# Antibody Fv Variants at the Surface of a DUF6527 Family Protein

The surface covered by the binder was a patch of strands and adjoining loops on a DUF6527 family protein from Actinomycetes, where exposed backbone lay among charged and nonpolar side chains. The binder was an antibody Fv, composed of VH and VL. All structures and binding outcomes described here came from computation rather than measurement.

Target sequence (possibly a single domain of the protein): MIVRRDSGGGLWLWCPGCEEAHRVSVDGHAAWEWDHDEERPTISPSLLVRGTQSAEGEDFHKPHHPDVAAGGPIVCHSFVRAGRWEFLADSTHLLAGQTVDVVPLPDWLARPTA

Starting Fv: VH: QVQLVQSGAEVKKPGSSVKVSCKASGGIYDFIAISWVRQAPGQGLEWMGSINILRGVANYAQKFQGRVTITADESTSTAYMELSSLRSEDTAVYYCARLRYGSFDHWGQGTLVTVSS VL: DIQMTQSPSSVSASVGDRVTITCRASQGIGNELNWYQQKPGKAPKLLIYAASSLQSGVPSRFSGSGSGTDFTLTISSLQPEDFATYYCQQFGMRFTFGQGTKVEIK

Structure prediction before any mutation:
């Protein structure tokens, strides 16, 4: 399972750059557009996920953003088209500037058979 | 304060290549993405590509794929743009700019590249 | 690619006039649009980011609005230093600029 809808009008994807789930709203007036392709999704416009780095050893430390010091900005700027993540250069993780295939959701998020 | 200083103007013949430099000074460690945007005389702005300086990986506009190479030297905080197989329509001012949160918030002074026989 | 169309291509205006420039995206981009000002012989300057957020140091007479496909830059009372060319730029899919709107003295 590449994408999962939730009951609140959200769509979940697993970001291979952040190693975290990203949720976008796909229902409502200001929602992202999804082409309803569950295997090779296209989602428009880009996803811009922002956060703040915590100190190493803290609960919210983001190890997949290794160049970001504590208190510094965490950015995942990406575009998802035809089943591929395009990570833009202003992303702070190791896949910045790269284009990679979408990956399956982890089992705990993708359990439609439960 | 971020400052972007570009290399000087160049005059080139058709079919040659040009390499423009962009040195970031004054504290680039908060972010590391540099973009290249050109402007032909009397024309609009055109994004060519961007690079993450620390990762050394660039994205390119489709129009320039195969002709442009964007590189970086992390140790000197310098980005480079090389455009090959130059034509007269490549005559333009070439800007570098800091890319942050999807916007270009600091710009170099520009580098005029003139392609003429 | 997302095409950005600005209107008008040029406007003649007087000091004190209210000037409105529009930008249309070929597909929805949420609020992922920026506005720039460029004076002759100078690099562009960021004015508005994320459709409506004023960049630090930009006078409050500049404002941005819109979402989705239709965006507006407004100068509430034109000043002598505002005669320039204005560009929108989307970041909903990579980066493209509108063709520009030149604001000229009447």
């Amino acid at each position: 399972m590449i994408v999962r809808r939730d009951s609140g009008g959200g769509l979940w994807l697993w970001c291979p750059g952040c190693e975290e789930a990203h949720r976008v709203s796909v229902d409502g007036h200001a929602a992202w557009e999804w082409d309803h392709d569950e295997e090779r999704p296209t989602i428009s416009p880009s996803l811009l996920v922002r956060g703040t780095q915590s100190a190493e050893g803290e609960d919210f430390h983001k190890p997949h953003h290794p160049d970001v010091a504590a208190g510094g900005p965490i950015v995942c700027h990406s575009f998802v088209r035809a089943g591929r993540w395009e990570f833009l250069a202003d992303s702070t993780h190791l896949l910045a500037g790269q284009t990679v295939d979408v990956v399956p959701l982890p089992d705990w998020l993708a359990r439609p058979t439960a | 304060q971020v400052q972007l200083v570009q290399s000087g103007a160049e005059v080139k013949k058709p079919g040659s290549s040009v390499k423009v430099s962009c040195k970031a000074s004054g504290g680039i460690y908060d972010f590391i993405a540099i973009s290249w945007v050109r402007q032909a005389p009397g024309q609009g702005l055109e994004w060519m590509g961007s690079i993450n300086i620390l990762r050394g990986v660039a994205n390119y506009a489709q129009k320039f794929q195969g002709r442009v190479t964007i590189t970086a030297d992390e140790s000197t905080s310098t980005a480079y743009m090389e455009l090959s197989s130059l034509r007269s329509e490549d005559t333009a001012v070439y800007y570098c700019a800091r890319l942050r949160y999807g916007s270009f918030d600091h710009w170099g002074q520009g580098t005029l590249v003139t392609v003429s026989s | 690619d997302i095409q950005m169309t600005q209107s008008p291509s040029s406007v003649s205006a007087s000091v004190g006039d209210r000037v409105t420039i529009t930008c249309r995206a070929s597909q929805g981009i949420g609020n992922e649009l920026n506005w720039y000002q460029q004076k002759p012989g100078k690099a562009p300057k960021l004015l508005i980011y994320a459709a409506s957020s004023l960049q630090s140091g930009v006078p409050s007479r500049f404002s941005g609005s819109g979402s989705g496909t239709d965006f507006t830059l407004t100068i509430s009372s034109l000043q002598p230093e505002d005669f320039a060319t204005y560009y929108c730029q989307q970041f909903g899919m990579r980066f493209t600029f509108g063709q520009g709107t030149k604001v000229e003295i009447k």

Numbering is sequential along each chain, and binder residues are marked VH or VL. In the starting model, CDR-H2 lay against target D67 and the stretch from A89 to G97, while CDR-H1 and CDR-H3 converged on target D90. The VL loops covered target P45, S46, F79, R81 and E86. Each mutant was made from, and compared with, the best design up to that point, termed the parent.

## 1. VH V57T

If tested, VH V57T would be expected to come out ahead of the parent. The CDR-H2 valine had packed against target G97. Threonine, which has a similar branched shape but carries a hydroxyl, kept that contact and added a hydrogen bond to the backbone of target A96. Elsewhere, VH N59 gained packing on target L88 and a bond to the A89 backbone, VL F95 reached target H77, and VL R94 lost its packing on target E86. The likeliest benefit was a polar partner for exposed backbone at no cost in bulk. The edit was carried forward.

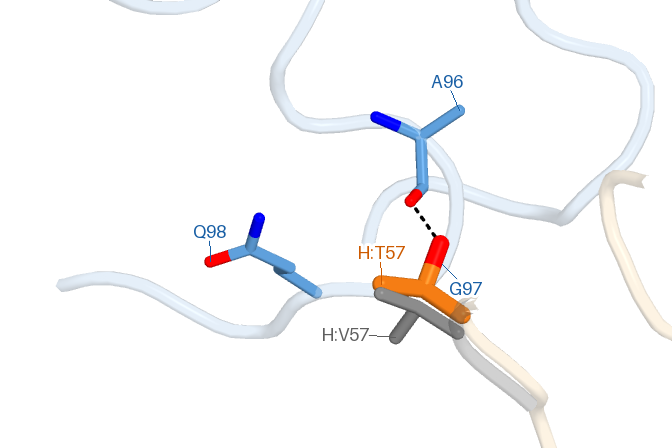
VH V57T beside target A96, G97 and Q98, with the old side chain in gray, the new one in orange and target residues in blue. Dashes in these pictures mark polar contacts in a single prediction; a bond that most other predictions lack is treated as absent in the text.

## 2. VH G102S

The VH G102S mutant was predicted to associate with the target far less readily than the parent. This CDR-H3 glycine had hydrogen-bonded to target D90 through its backbone. The mutant could not be placed reliably on the target, so its contacts were unknown. That so small an addition cost so much suggested either a very close approach or a loop conformation that only glycine adopts easily. The edit was discarded.

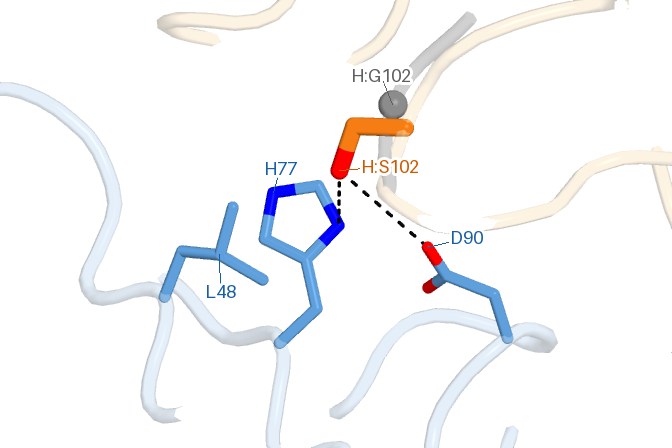
VH G102S with target L48, H77 and D90.

## 3. VH G102H

Modeling suggested that VH G102H greatly loosened binding relative to the parent. No dependable binding arrangement emerged to show what became of the backbone bond to target D90. Histidine, like serine, can form hydrogen bonds, but neither a small polar group nor a large one substituted for glycine. The position probably depended on having no side chain, and glycine was retained.

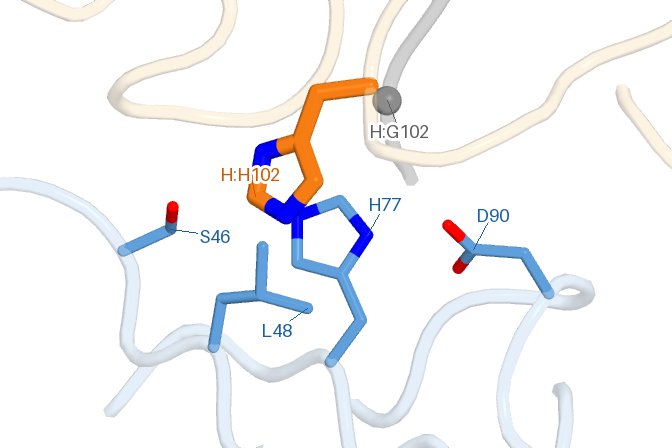
VH G102H with target S46, L48, H77 and D90.

## 4. VH R100K

In a test, VH R100K would be expected to finish about level with the parent. The arginine, also in CDR-H3, had only grazed target P73 and D90, and lysine brushed D90 alone. The exchange preserved the positive charge at a position that appeared to contribute little directly. The parent was unchanged.

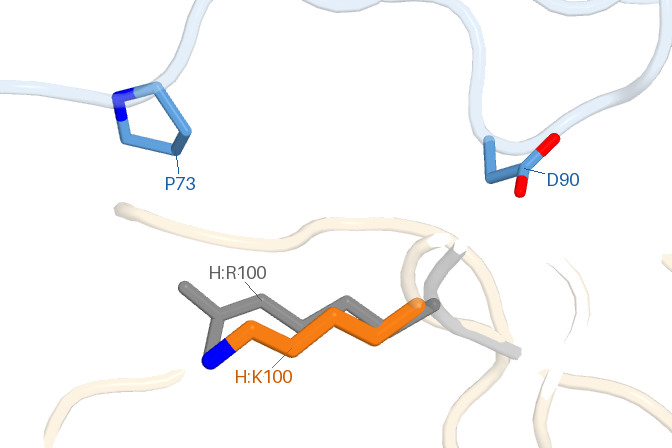
VH R100K with target P73 and D90.

## 5. VL G92L

The computed association of VL G92L with the target was much poorer than the parent's. This CDR-L3 glycine had formed a backbone-to-backbone hydrogen bond with target S46, and the leucine mutant had no well-defined placement. Such a bond requires two main chains to approach in a particular geometry, which replacing glycine may have disturbed. The edit was dropped.

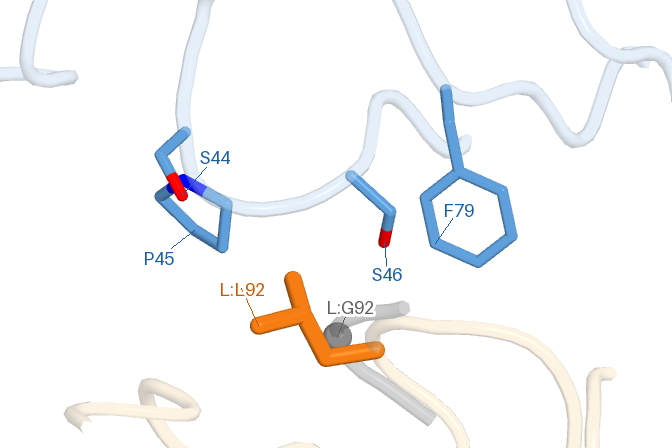
VL G92L with target S44, P45, S46 and F79.

## 6. VH A33V + L99R

The models indicated that VH A33V + L99R weakened binding severely. In the parent, VH A33 in CDR-H1 had packed on target A89 and D90, and VH L99 in CDR-H3 on D90. The position of the mutant on the target remained uncertain. Arginine might in principle have paired with the aspartate, but both edits added bulk around a closely held loop and may have crowded it. Their effects could not be separated, and neither was kept.

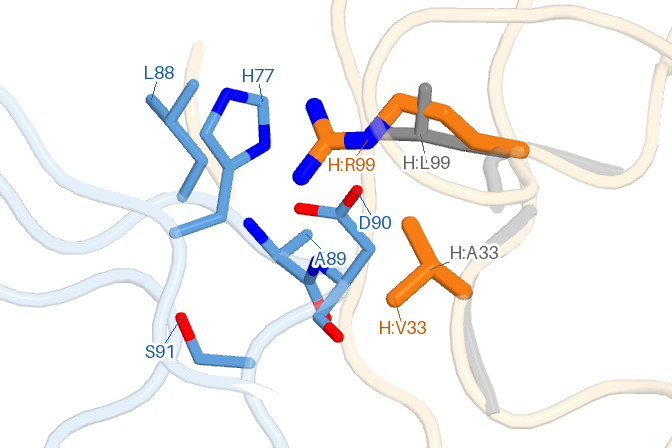
VH A33V + L99R, laid onto the parent's pose, with target H77, L88, A89, D90 and S91.

## 7. VH L99P

Were it tested, VH L99P would be expected to fall far behind the parent. The leucine had rested against target D90, whereas the proline mutant yielded no trustworthy complex. Proline restricts the backbone and lacks an amide hydrogen, so it may have both removed that packing and reshaped CDR-H3, where VH Y101 and G102 bonded to the same aspartate. Leucine was retained.

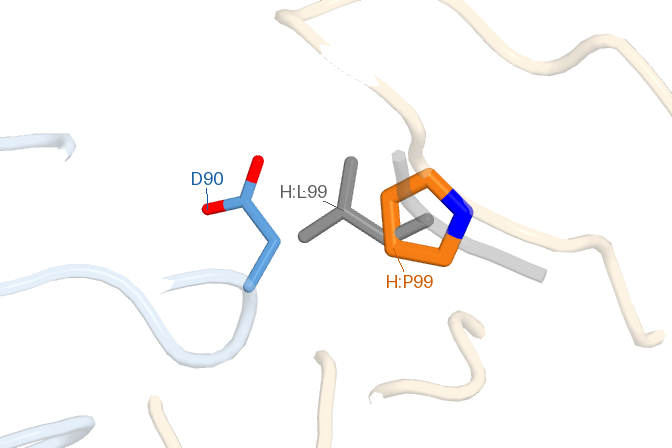
VH L99P with target D90.

## 8. VL R94Y

The VL R94Y mutant was predicted to engage the target more readily than the parent. The CDR-L3 arginine had packed on target F79 and formed a salt bridge with E86, but it also lay close to the like charge of target R81. Tyrosine kept the F79 contact, added packing on target L88 and hydrogen-bonded to E86. Meanwhile, VL M93 lost contact with target F79, and VL F95 with target H77.

A neutral aromatic plausibly suited this mixed surface because it could satisfy the acid and cover nonpolar side chains without repelling the neighboring arginine. The mutant became the parent.

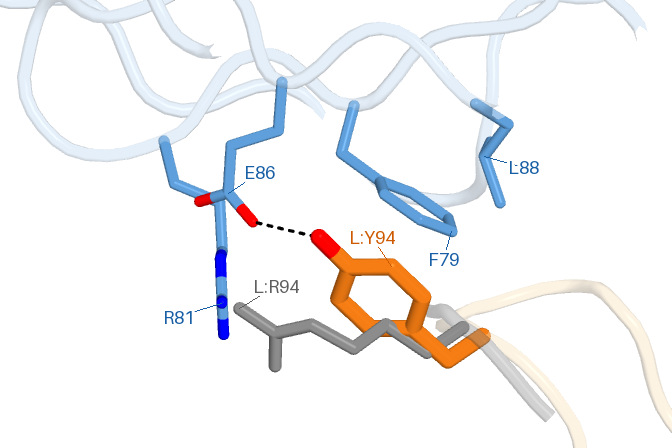
VL R94Y with target F79, R81, E86 and L88.

## 9. VH R100Y

The modeled complex suggested that VH R100Y left binding essentially unchanged. Tyrosine, like the arginine before it, made only glancing contact with target P73 and D90. Together with the lysine mutant, this implied that the position was peripheral and did not need a positive charge, despite the nearby aspartate. The edit was not adopted.

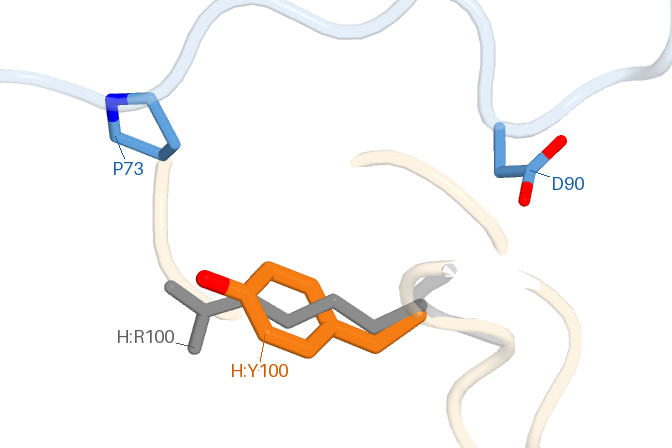
VH R100Y with target P73 and D90.

## 10. VH N59F

If put to the test, VH N59F would be expected to trail the parent by a wide margin. In the parent, this CDR-H2 asparagine hydrogen-bonded to the backbone of target F87 and A89 and packed on L88. Phenylalanine packed on target L88 and A89 but could make neither bond. The added nonpolar contact apparently did not compensate for leaving backbone groups without their partner, and asparagine was kept.

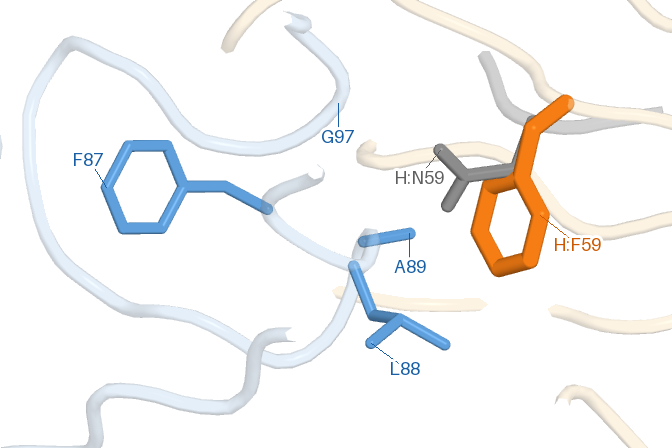
VH N59F with target F87, L88, A89 and G97.

## 11. VH I28T + VL E32Y

The VH I28T + VL E32Y mutant was computed to associate more readily than the parent. VH position 28, in CDR-H1, made no persistent target contact as either isoleucine or threonine. VL E32, in CDR-L1, had packed on target P45 and S46 and hydrogen-bonded to S46. Tyrosine extended the packing to target L48 and bonded to the backbone of both S46 and L48.

An aromatic ring tipped with a hydroxyl is a reasonable match for nonpolar side chains beside exposed backbone. The contacts therefore pointed toward the VL edit, although neither edit was examined alone and the gain could be assigned only to the pair. Both were carried forward.

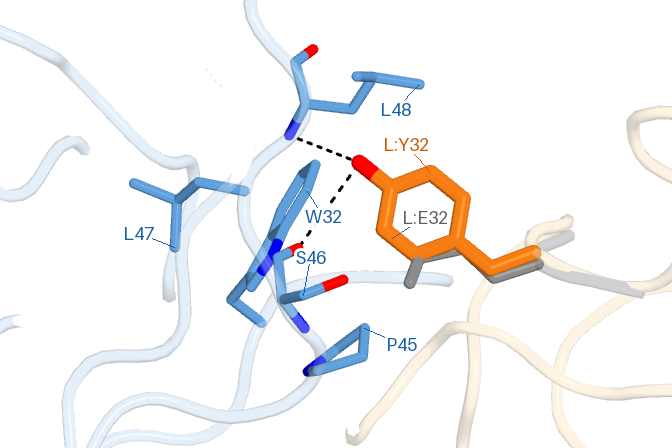
VL E32Y with target W32, P45, S46, L47 and L48.

## 12. VL G92T

According to the models, VL G92T loosened binding substantially. As with leucine, replacing the glycine that bonded to the backbone of target S46 left the complex poorly defined. A smaller, polar side chain was thus no remedy, consistent with a requirement for the compactness or conformational freedom of glycine. The edit was discarded.

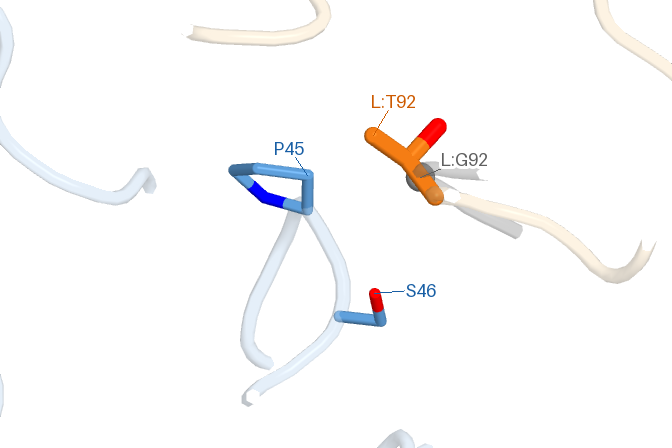
VL G92T with target P45 and S46.

## 13. VH R55E + N59D

On testing, VH R55E + N59D would be expected to come out far behind the parent. VH R55, in CDR-H2, had formed a salt bridge with target D67 and packed on L94, while VH N59 had bonded to the backbone of target F87 and A89. No reliable arrangement was obtained for the mutant. Glutamate would presumably have faced a like charge at D67, and aspartate cannot donate hydrogen bonds as asparagine does. Either change could have been responsible, and both were dropped.

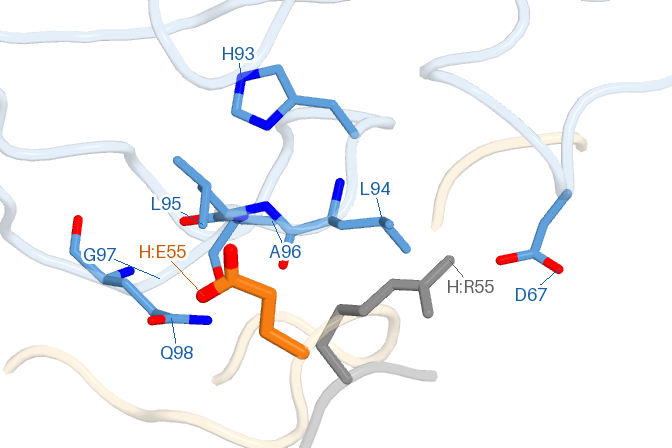
VH R55E, laid onto the parent's pose, with target D67, H93, L94, L95, A96, G97 and Q98.

## 14. VH R55N

The VH R55N mutant was predicted to bind much less readily than the parent. Asparagine gave up the salt bridge to target D67 and the packing on L94, and instead hydrogen-bonded to the backbone of target L94 and A96. VH N59 also gained a bond to the backbone of target G97. These additions apparently could not replace a long, positively charged side chain. Because the loss arose without introducing a negative charge, the arginine's own interactions seemed important, and it was retained.

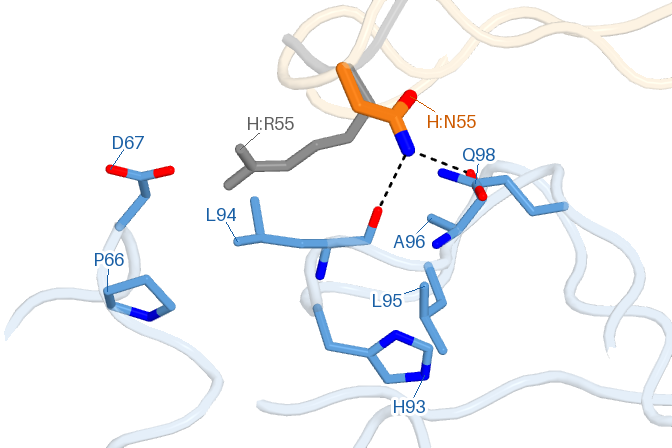
VH R55N with target P66, D67, H93, L94, L95, A96 and Q98.

## 15. VL G92N

The modeled complex suggested that VL G92N greatly weakened binding. Asparagine packed on target P45 and hydrogen-bonded to the backbone of S46, in place of the glycine's backbone-to-backbone bond. These contacts did not by themselves explain the loss. Since leucine, threonine and asparagine all fared poorly, the simplest inference was that a side chain here disturbed the loop's shape or its approach to the target. The edit was not kept.

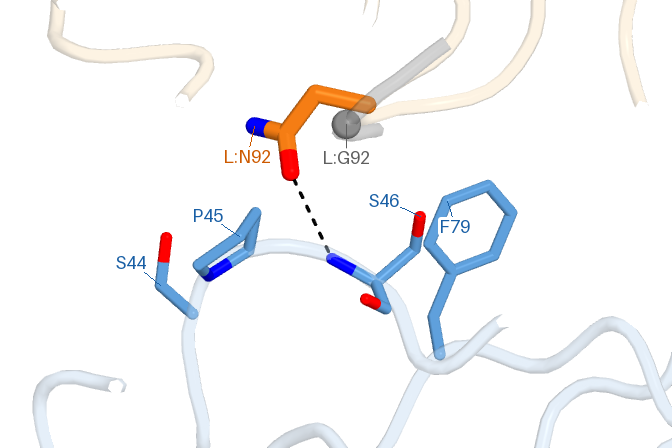
VL G92N with target S44, P45, S46 and F79.

## The best design and the preferences of the target

The best design was mutant 11, which carried VH I28T + V57T and VL E32Y + R94Y. It was predicted to bind far better than the starting Fv, and its interface was modeled with confidence.

Final Fv: VH: QVQLVQSGAEVKKPGSSVKVSCKASGGTYDFIAISWVRQAPGQGLEWMGSINILRGTANYAQKFQGRVTITADESTSTAYMELSSLRSEDTAVYYCARLRYGSFDHWGQGTLVTVSS VL: DIQMTQSPSSVSASVGDRVTITCRASQGIGNYLNWYQQKPGKAPKLLIYAASSLQSGVPSRFSGSGSGTDFTLTISSLQPEDFATYYCQQFGMYFTFGQGTKVEIK

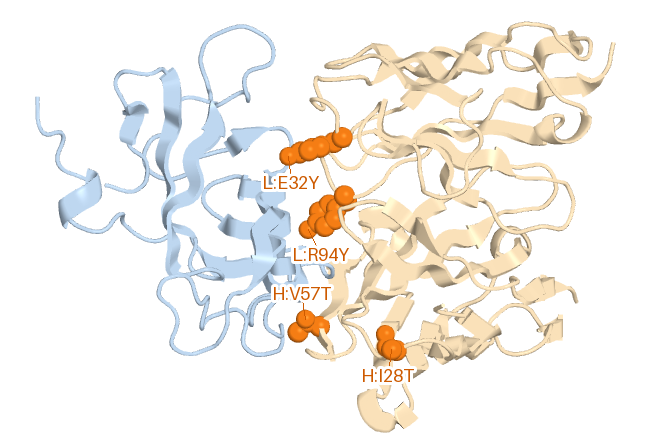
The whole final complex, with the target in pale blue, the binder in pale orange and side chains that differ from the start as orange spheres.

In VH, the predictions favored compact polar side chains along the exposed target backbone, with T57 bonding to target A96 and N59 to target F87 and A89. VH N52 bonded similarly to target A89 and S91 but was never varied. Opposite target D67 and L94, they favored the long, positive VH R55. Target D90 was held by packing from VH A33 and L99 and by the backbone of VH Y101 and G102, whereas VH position 100 tolerated lysine or tyrosine without benefit.

In VL, the predictions favored tyrosine where nonpolar surface adjoined a hydrogen-bonding partner: at position 94, against target E86 and L88, and probably at position 32, against target P45, S46 and L48. They argued against replacing the glycines at VH 102 and VL 92, putting proline at VH 99, enlarging VH 33 and 99 together, or trading the salt bridge of VH R55 or the hydrogen bonds of VH N59 for other contacts.